Designing a minibinder for a halobacterial hydrolase

The target is oxidized purine nucleoside triphosphate hydrolase from Halobacteria.

Target sequence: MEEATLCHPVVDGELLLIRKQRGVGEGKLVGPGGKVEPGETPAEAARREVREELRVDPTGVEKRGEFGFHFRDGDPDDDSMRVHAFAADGVDGEPVATEEAVPEWHPADDPPYGEMWVDDRIWFPHLLAGETFVGEFVLSDDGESLLRYEVDLGVEF

Starting binder: NKEIKKLVKEIKKFVKNGARTMEGAKKMFDKFYEKGKKLIGDKKDFKEFVKELKKAQRRLVIAVKFGMLNLDN

This is the structural model for those sequences.
Amino acid sequence: MEEATLCHPVVDGELLLIRKQRGVGEGKLVGPGGKVEPGETPAEAARREVREELRVDPTGVEKRGEFGFHFRDGDPDDDSMRVHAFAADGVDGEPVATEEAVPEWHPADDPPYGEMWVDDRIWFPHLLAGETFVGEFVLSDDGESLLRYEVDLGVEF
Amino acid sequence: NKEIKKLVKEIKKFVKNGARTMEGAKKMFDKFYEKGKKLIGDKKDFKEFVKELKKAQRRLVIAVKFGMLNLDN
């Protein structure tokens, strides 16, 4: 199972997201993230992805969750991700737009779930509340429907 | 045979380069499905094509979901 990170800066009640501009998934709002590379910890990957995608240094990075991301008909070896979810309480520098991605600030008390992935509305409130969680999420193959999920709170990492 | 290989290449190229929105991607995968249905008469071969098509679709979702901006570099 491949490993990935997501890291969401939340600063003064504002959530920093990336609006995809070109290529795969144009128009979606996502957090900074990507694959964990050989020789990296998930925390190292989370910081690296924020730096690469937003050109800022995240501060106060804490792990909030860990979950499996699956598809109904997917092969767990090829079609599933183990996701490490982090929050940051600040960023040093000003986020930078690229041709592929534009940073956007949104109120943390009203996340734009309609433009985000369907699983986010389930686990993201826990991340924003400073809670820890583990979960498993199963989506339709087109990623449009959340078919089933499990979440457990109060986990130590 | 040759037409099927061309279609598979088109699907791979689309996953690598192509979706503008998730709704647009869904429409393109529906079109790929219908093209495969017309080109592939053998029921077993069509089932295998659909498995590969859905795998490509799941790959697209993962790439978009997890911010993998450098997948195709």

All structures and effects described here are predictions from models, with no experiment behind them.

What does K55->Y + R58->Y + G67->H do to the starting binder? Its K55 forms a salt bridge with target D78, and its G67 grazes target K20. Its R58 lies against target F71 and G74 and pairs with target D79 and D141. The mutant is predicted to diminish binding sharply, so the start remains the running best. No reliable pose emerges, plausibly because the tyrosines remove positive charge facing an acidic surface.

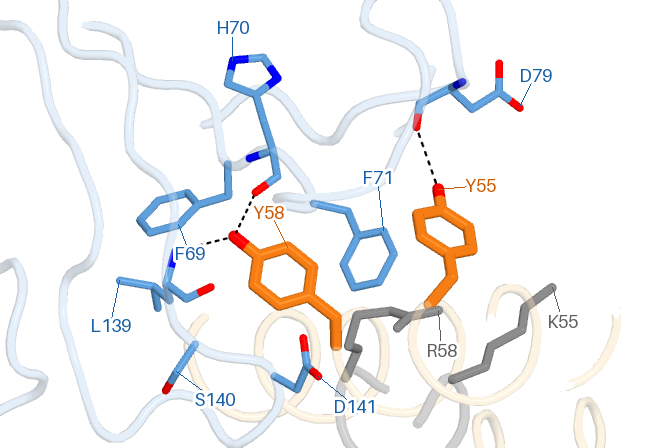
R58->Y and K55->Y near target F71, D79 and D141, with old side chains in gray, new ones in orange and target residues in blue. These views use one predicted model apiece and draw its polar contacts as dashes; a bond that most other predictions lack is treated as absent in the text.

How does K55->L + F66->L + L69->K fare? Binder K55 pairs with target D78, F66 nestles among target A4, L6, F69, M81 and V83, and binder L69 has no lasting contact. These replacements are predicted to diminish binding. K69 gains a salt bridge to target E100, but the D78 bridge goes, and L66 misses target A4 and F69. Leucine may be too small for this hydrophobic pocket.

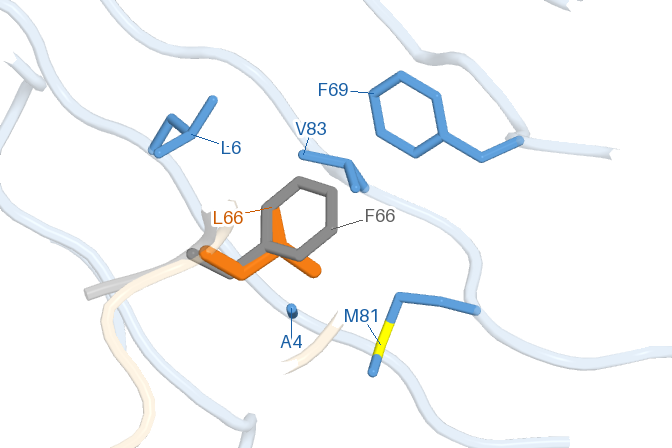
F66->L among target A4, L6, F69, M81 and V83.

What about A19->H + K55->N + I62->M? Binder A19 brushes target G23 and V24, K55 bridges to target D78, and I62 rests on target F71, D79 and M81. Predicted binding is essentially unchanged, and the start is retained. H19 leans on target V24 and M62 adds target S80, while N55 loses the bridge, which therefore seems dispensable.

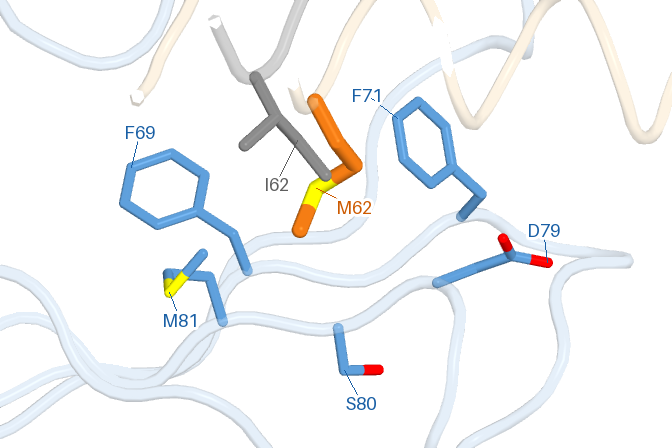
I62->M beside target F69, F71, D79, S80 and M81.

What follows from G18->N + I62->M + L71->Q? Of these binder residues, only I62 steadily touches the target, at F71, D79 and M81. The mutant is predicted to boost binding and becomes the running best. The pose shifts, M62 also reaches target F69 and S80, and binder T21 meets target G23, while N18 and Q71 stay unengaged. Methionine may fill the space well, but it also appeared in the preceding neutral mutant and cannot take sole credit.

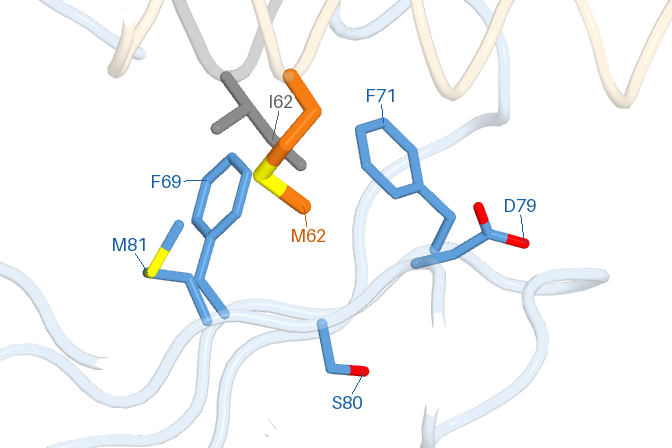
I62->M with target F69, F71, D79, S80 and M81.

Where does T21->P + Q57->M + L69->T lead? Binder T21 touches target G23 and V24, Q57 lies against target D141 and D142, and L69 is free. A large drop in binding is predicted. M57 keeps its neighbors and T69 stays free, but in a shifted pose P21 loses target G23 and binder M22 leaves target W117. Proline may constrain the binder loop unfavorably.

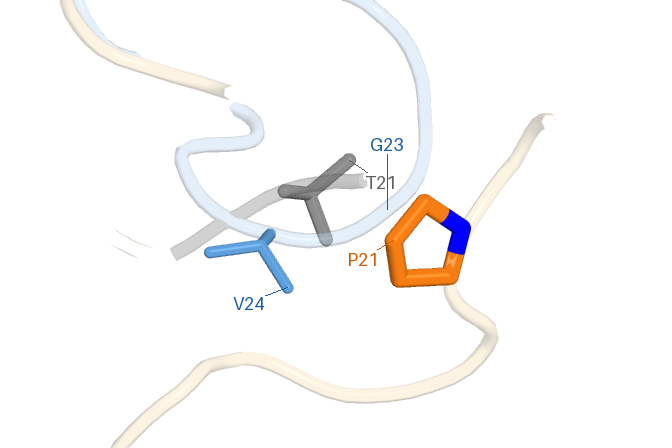
T21->P near target G23 and V24, with the old binder overlaid on the new pose.

What is the effect of M62->L + K65->R + N70->Y + N73->R? Binder M62 contacts target F69, F71, D79, S80 and M81, K65 lies along target F69 and W117, and neither asparagine holds the target. The set is predicted to diminish binding. The pose moves, and R65 trades target F69 for salt bridges to D119 and D120. Y70 makes no steady contact and R73 skims target D78. L62 loses target S80 and M81, perhaps outweighing the new charge pairs.

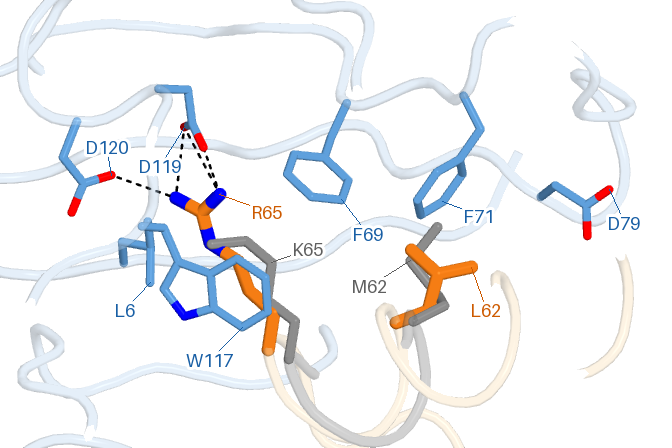
M62->L and K65->R with target F69, F71, D79, W117, D119 and D120.

And G24->N + R59->E + K65->A? Binder G24 has no steady partner, R59 pairs with target D79, and K65 touches target F69 and W117. Binding is predicted to diminish. In the altered pose N24 remains unengaged, E59 loses the bridge and A65 keeps only target W117. Removing positive charges and adding a negative one probably suits this acidic site poorly.

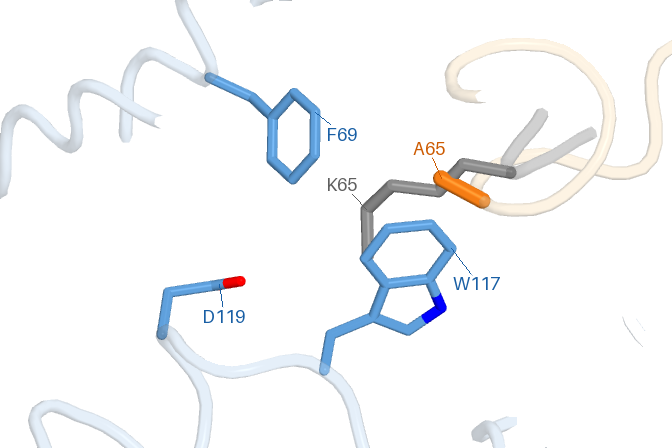
K65->A near target F69, W117 and D119.

How does the binder respond to T21->R + R59->A + M68->F? Its T21 touches target G23 and V24, its R59 bridges to target D79, and its M68 has no stable contact. The prediction is greatly diminished binding. F68 reaches target K35 and M81, but the pose shifts, R21 loses target G23 and A59 cannot form the bridge. Those losses may outweigh the added aromatic contact.

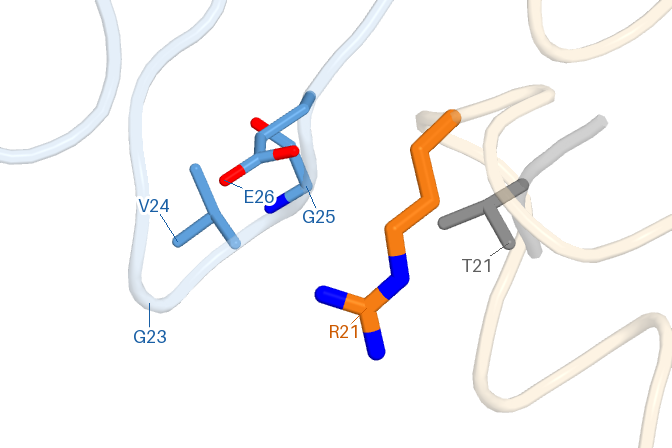
T21->R beside target G23, V24, G25 and E26.

What comes of T21->E + R58->H + V64->F? Binder T21 meets target G23 and V24, and V64 touches target W117. R58 contacts target F71, D73 and G74 and pairs with D79 and D141. This mutant is predicted to diminish binding. Although F64 adds target V24 and G25, E21 sits near the like-charged target E26, and H58 offers hydrogen bonds in place of salt bridges. Poorer charge matching is a likely cause.

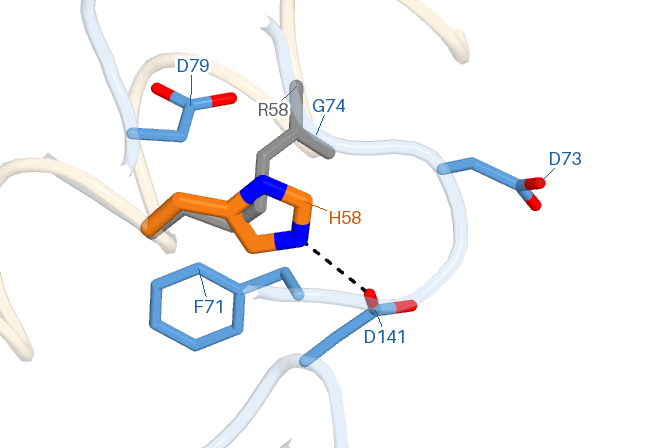
R58->H with target F71, D73, G74, D79 and D141.

What happens with K12->Y + K31->D + N70->D, at binder positions with no steady target contact? Together they are predicted to boost binding, giving a new running best. The new side chains also stay unengaged, but the pose shifts. Binder R20 bridges to target E26, and T21 forms backbone hydrogen bonds with target G23 and V24. A better-seated loop may help, though the contacts do not show how these replacements bring it about.

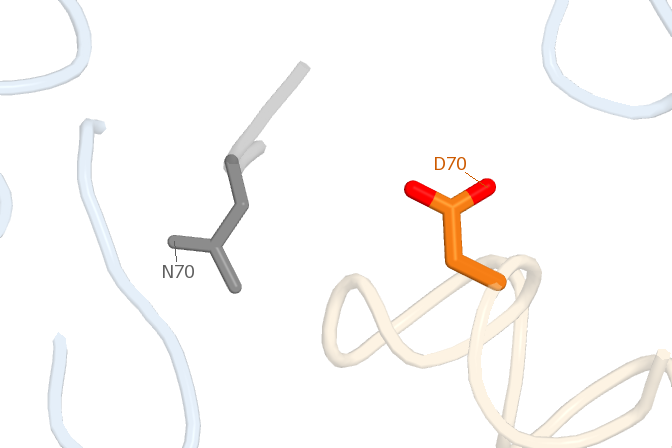
N70->D, with the old binder overlaid on the new pose and no target residue near enough to draw.

How does K26->Y + R58->G + K65->F compare? Binder K26 touches target D142, R58 pairs with target D79 and D141, and K65 lies on target F69 and W117 while bridging to D119. Predicted binding diminishes steeply, and the model cannot place the binder with confidence. Each replacement removes a positive charge beside an aspartate, and glycine may also loosen the helix.

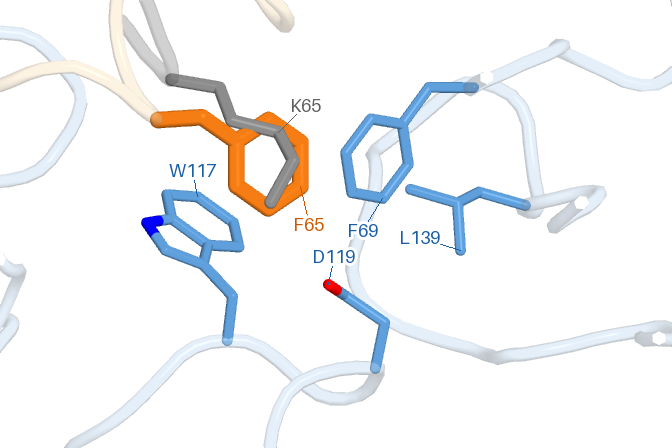
K65->F near target F69, W117, D119 and L139.

What does A19->V + R20->K + R58->K do? Binder A19 grazes target G23 and V24, R20 pairs with target E26, and R58 with target D79 and D141. The mutant is predicted to diminish binding severely. V19 remains peripheral. Both lysines stay near the acids but lose the salt bridges, and binder T21 loses its hydrogen bond to target G23. Charge alone seems insufficient here, and arginine's reach and broad tip may matter.

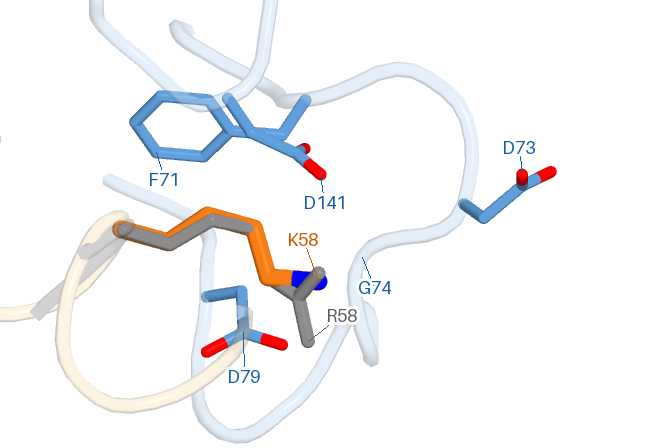
R58->K with target F71, D73, G74, D79 and D141.

What results from T21->I + A25->L + Q71->E? Binder T21 hydrogen-bonds through its backbone to target G23 and V24, while A25 and Q71 lightly touch target V24 and K35, respectively. Much weaker binding is predicted. L25 and E71 remain marginal, but I21 loses the hydrogen bonds, and binder M22 loses its own to target V24. Threonine may support the loop shape that allows this pairing.

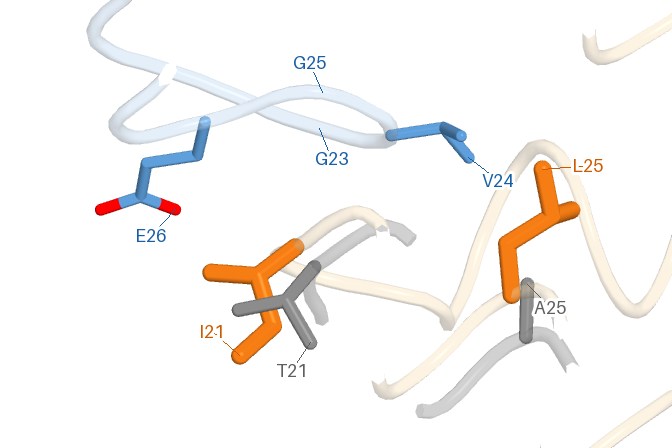
T21->I and A25->L beside target G23, V24, G25 and E26.

What of A19->L + R20->F + K26->E? Binder A19 skims target G23 and V24, R20 bridges to target E26, and K26 touches target D142. These changes are predicted to diminish binding greatly. L19 meets target G23 and the F20 backbone bonds to target V24, but the salt bridge and the backbone bonds of binder T21 and M22 vanish. The binder's new E26 is also probably repelled by target D142 and E144.

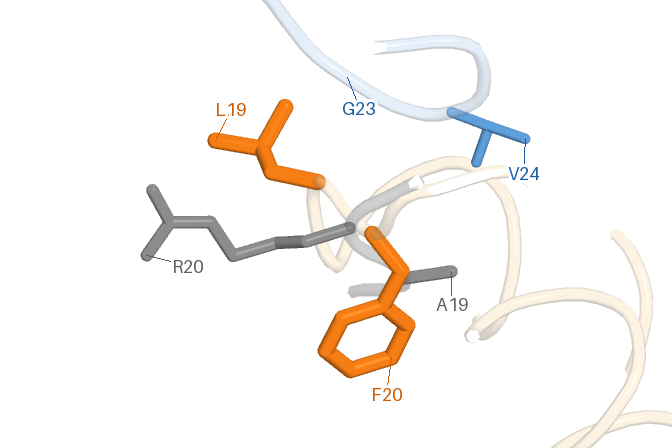
A19->L and R20->F near target G23 and V24, with the old binder overlaid on the new pose.

How does L60->S + M62->S + F66->L turn out? Binder L60 covers target V24, M62 touches target F71, D79, S80 and M81, and F66 contacts target A4, F69, M81 and V83. The model predicts a steep loss of binding and finds no dependable pose. Smaller side chains, especially the polar serines, probably leave the hydrophobic surfaces poorly filled.

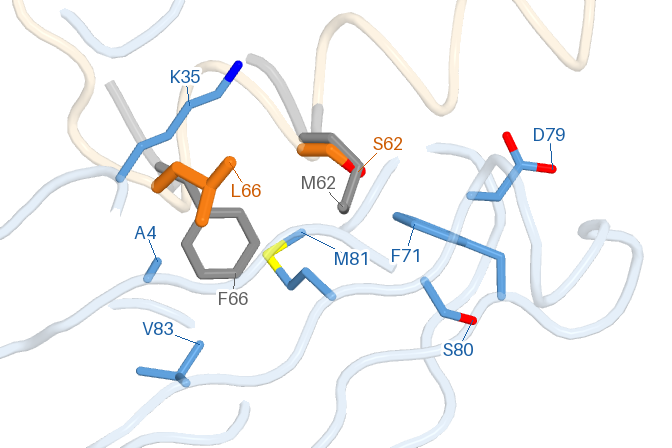
F66->L and M62->S with target A4, F71, D79, S80, M81 and V83.

What changes with N17->K + E23->K + M62->I + K65->R? Binder N17 is free, E23 grazes target E144, and M62 touches target F71, D79, S80 and M81. K65 contacts target F69 and W117 and pairs with D119. The mutant is predicted to boost binding and takes over as the running best. K17 stays free, K23 remains near target E144, and I62 exchanges target S80 for F69. R65 keeps its contacts and adds a bridge to target D120. Extra positive charge plausibly helps, but R65 also appeared in a losing mutant, so the credit belongs to the combination.

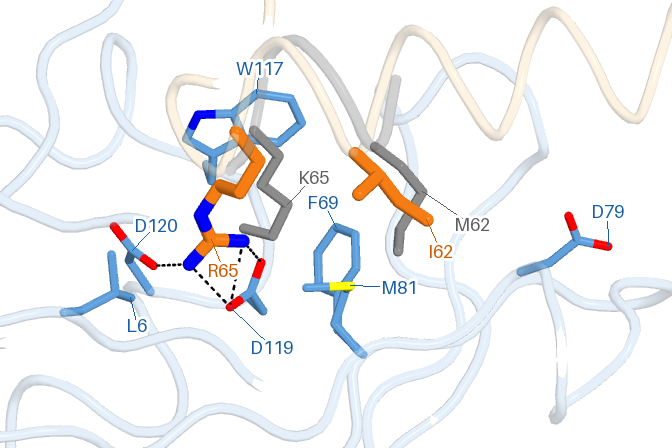
K65->R and M62->I with target F69, D79, M81, W117, D119 and D120.

What is the result of A19->P + K26->Y + R58->Q + R65->Q? Binder A19 brushes target G23 and V24, K26 pairs with target D142, R58 with D79 and D141, and R65 with D119 and D120. Binding is predicted to diminish drastically, with no trustworthy pose. Neutral side chains cannot keep these salt bridges, which is the likeliest explanation.

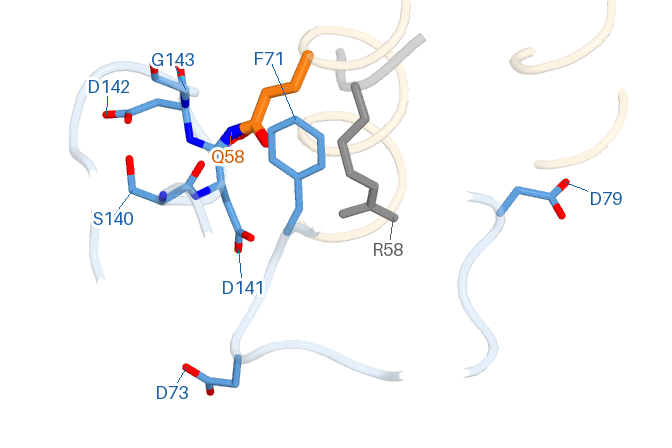
R58->Q near target F71, D73, D79, D141 and D142.

The best design overall is the mutant made with N17->K + E23->K + M62->I + K65->R, predicted to bind far better than the start, with a confidently modelled interface. It also carries G18->N + L71->Q and K12->Y + K31->D + N70->D, and position 62 has returned to isoleucine.

Final binder: NKEIKKLVKEIYKFVKKNARTMKGAKKMFDDFYEKGKKLIGDKKDFKEFVKELKKAQRRLVIAVRFGMLDQDN

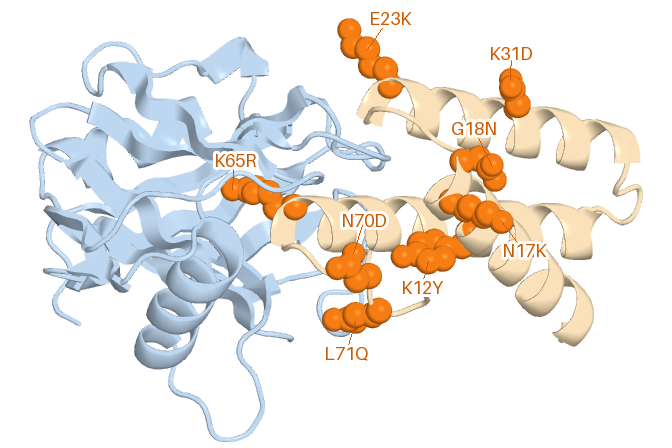
The final complex, with the target in pale blue, the binder in pale orange and side chains that differ from the start as orange spheres.

For this target, the predictions favor a hydrophobic helix face bordered by positive charges, although replacements were always made in groups and individual roles are inferred. Binder V61, V64, F66 and isoleucine or methionine at 62 cover the patch formed by target F69, F71, M81, V83 and W117, while L60 covers target V24. Around them, the models favor arginine at 58 for target D79 and D141, arginine or lysine at 65 for target D119 and D120, and lysine at 26 for target D142. Binder R20, T21 and M22 hold the target's G23 to E26 loop through a salt bridge and backbone hydrogen bonds. The predictions argue against replacing binder R20, T21 or R58, putting leucine or serine at 62, shrinking F66, or placing acidic side chains opposite the target's own acids.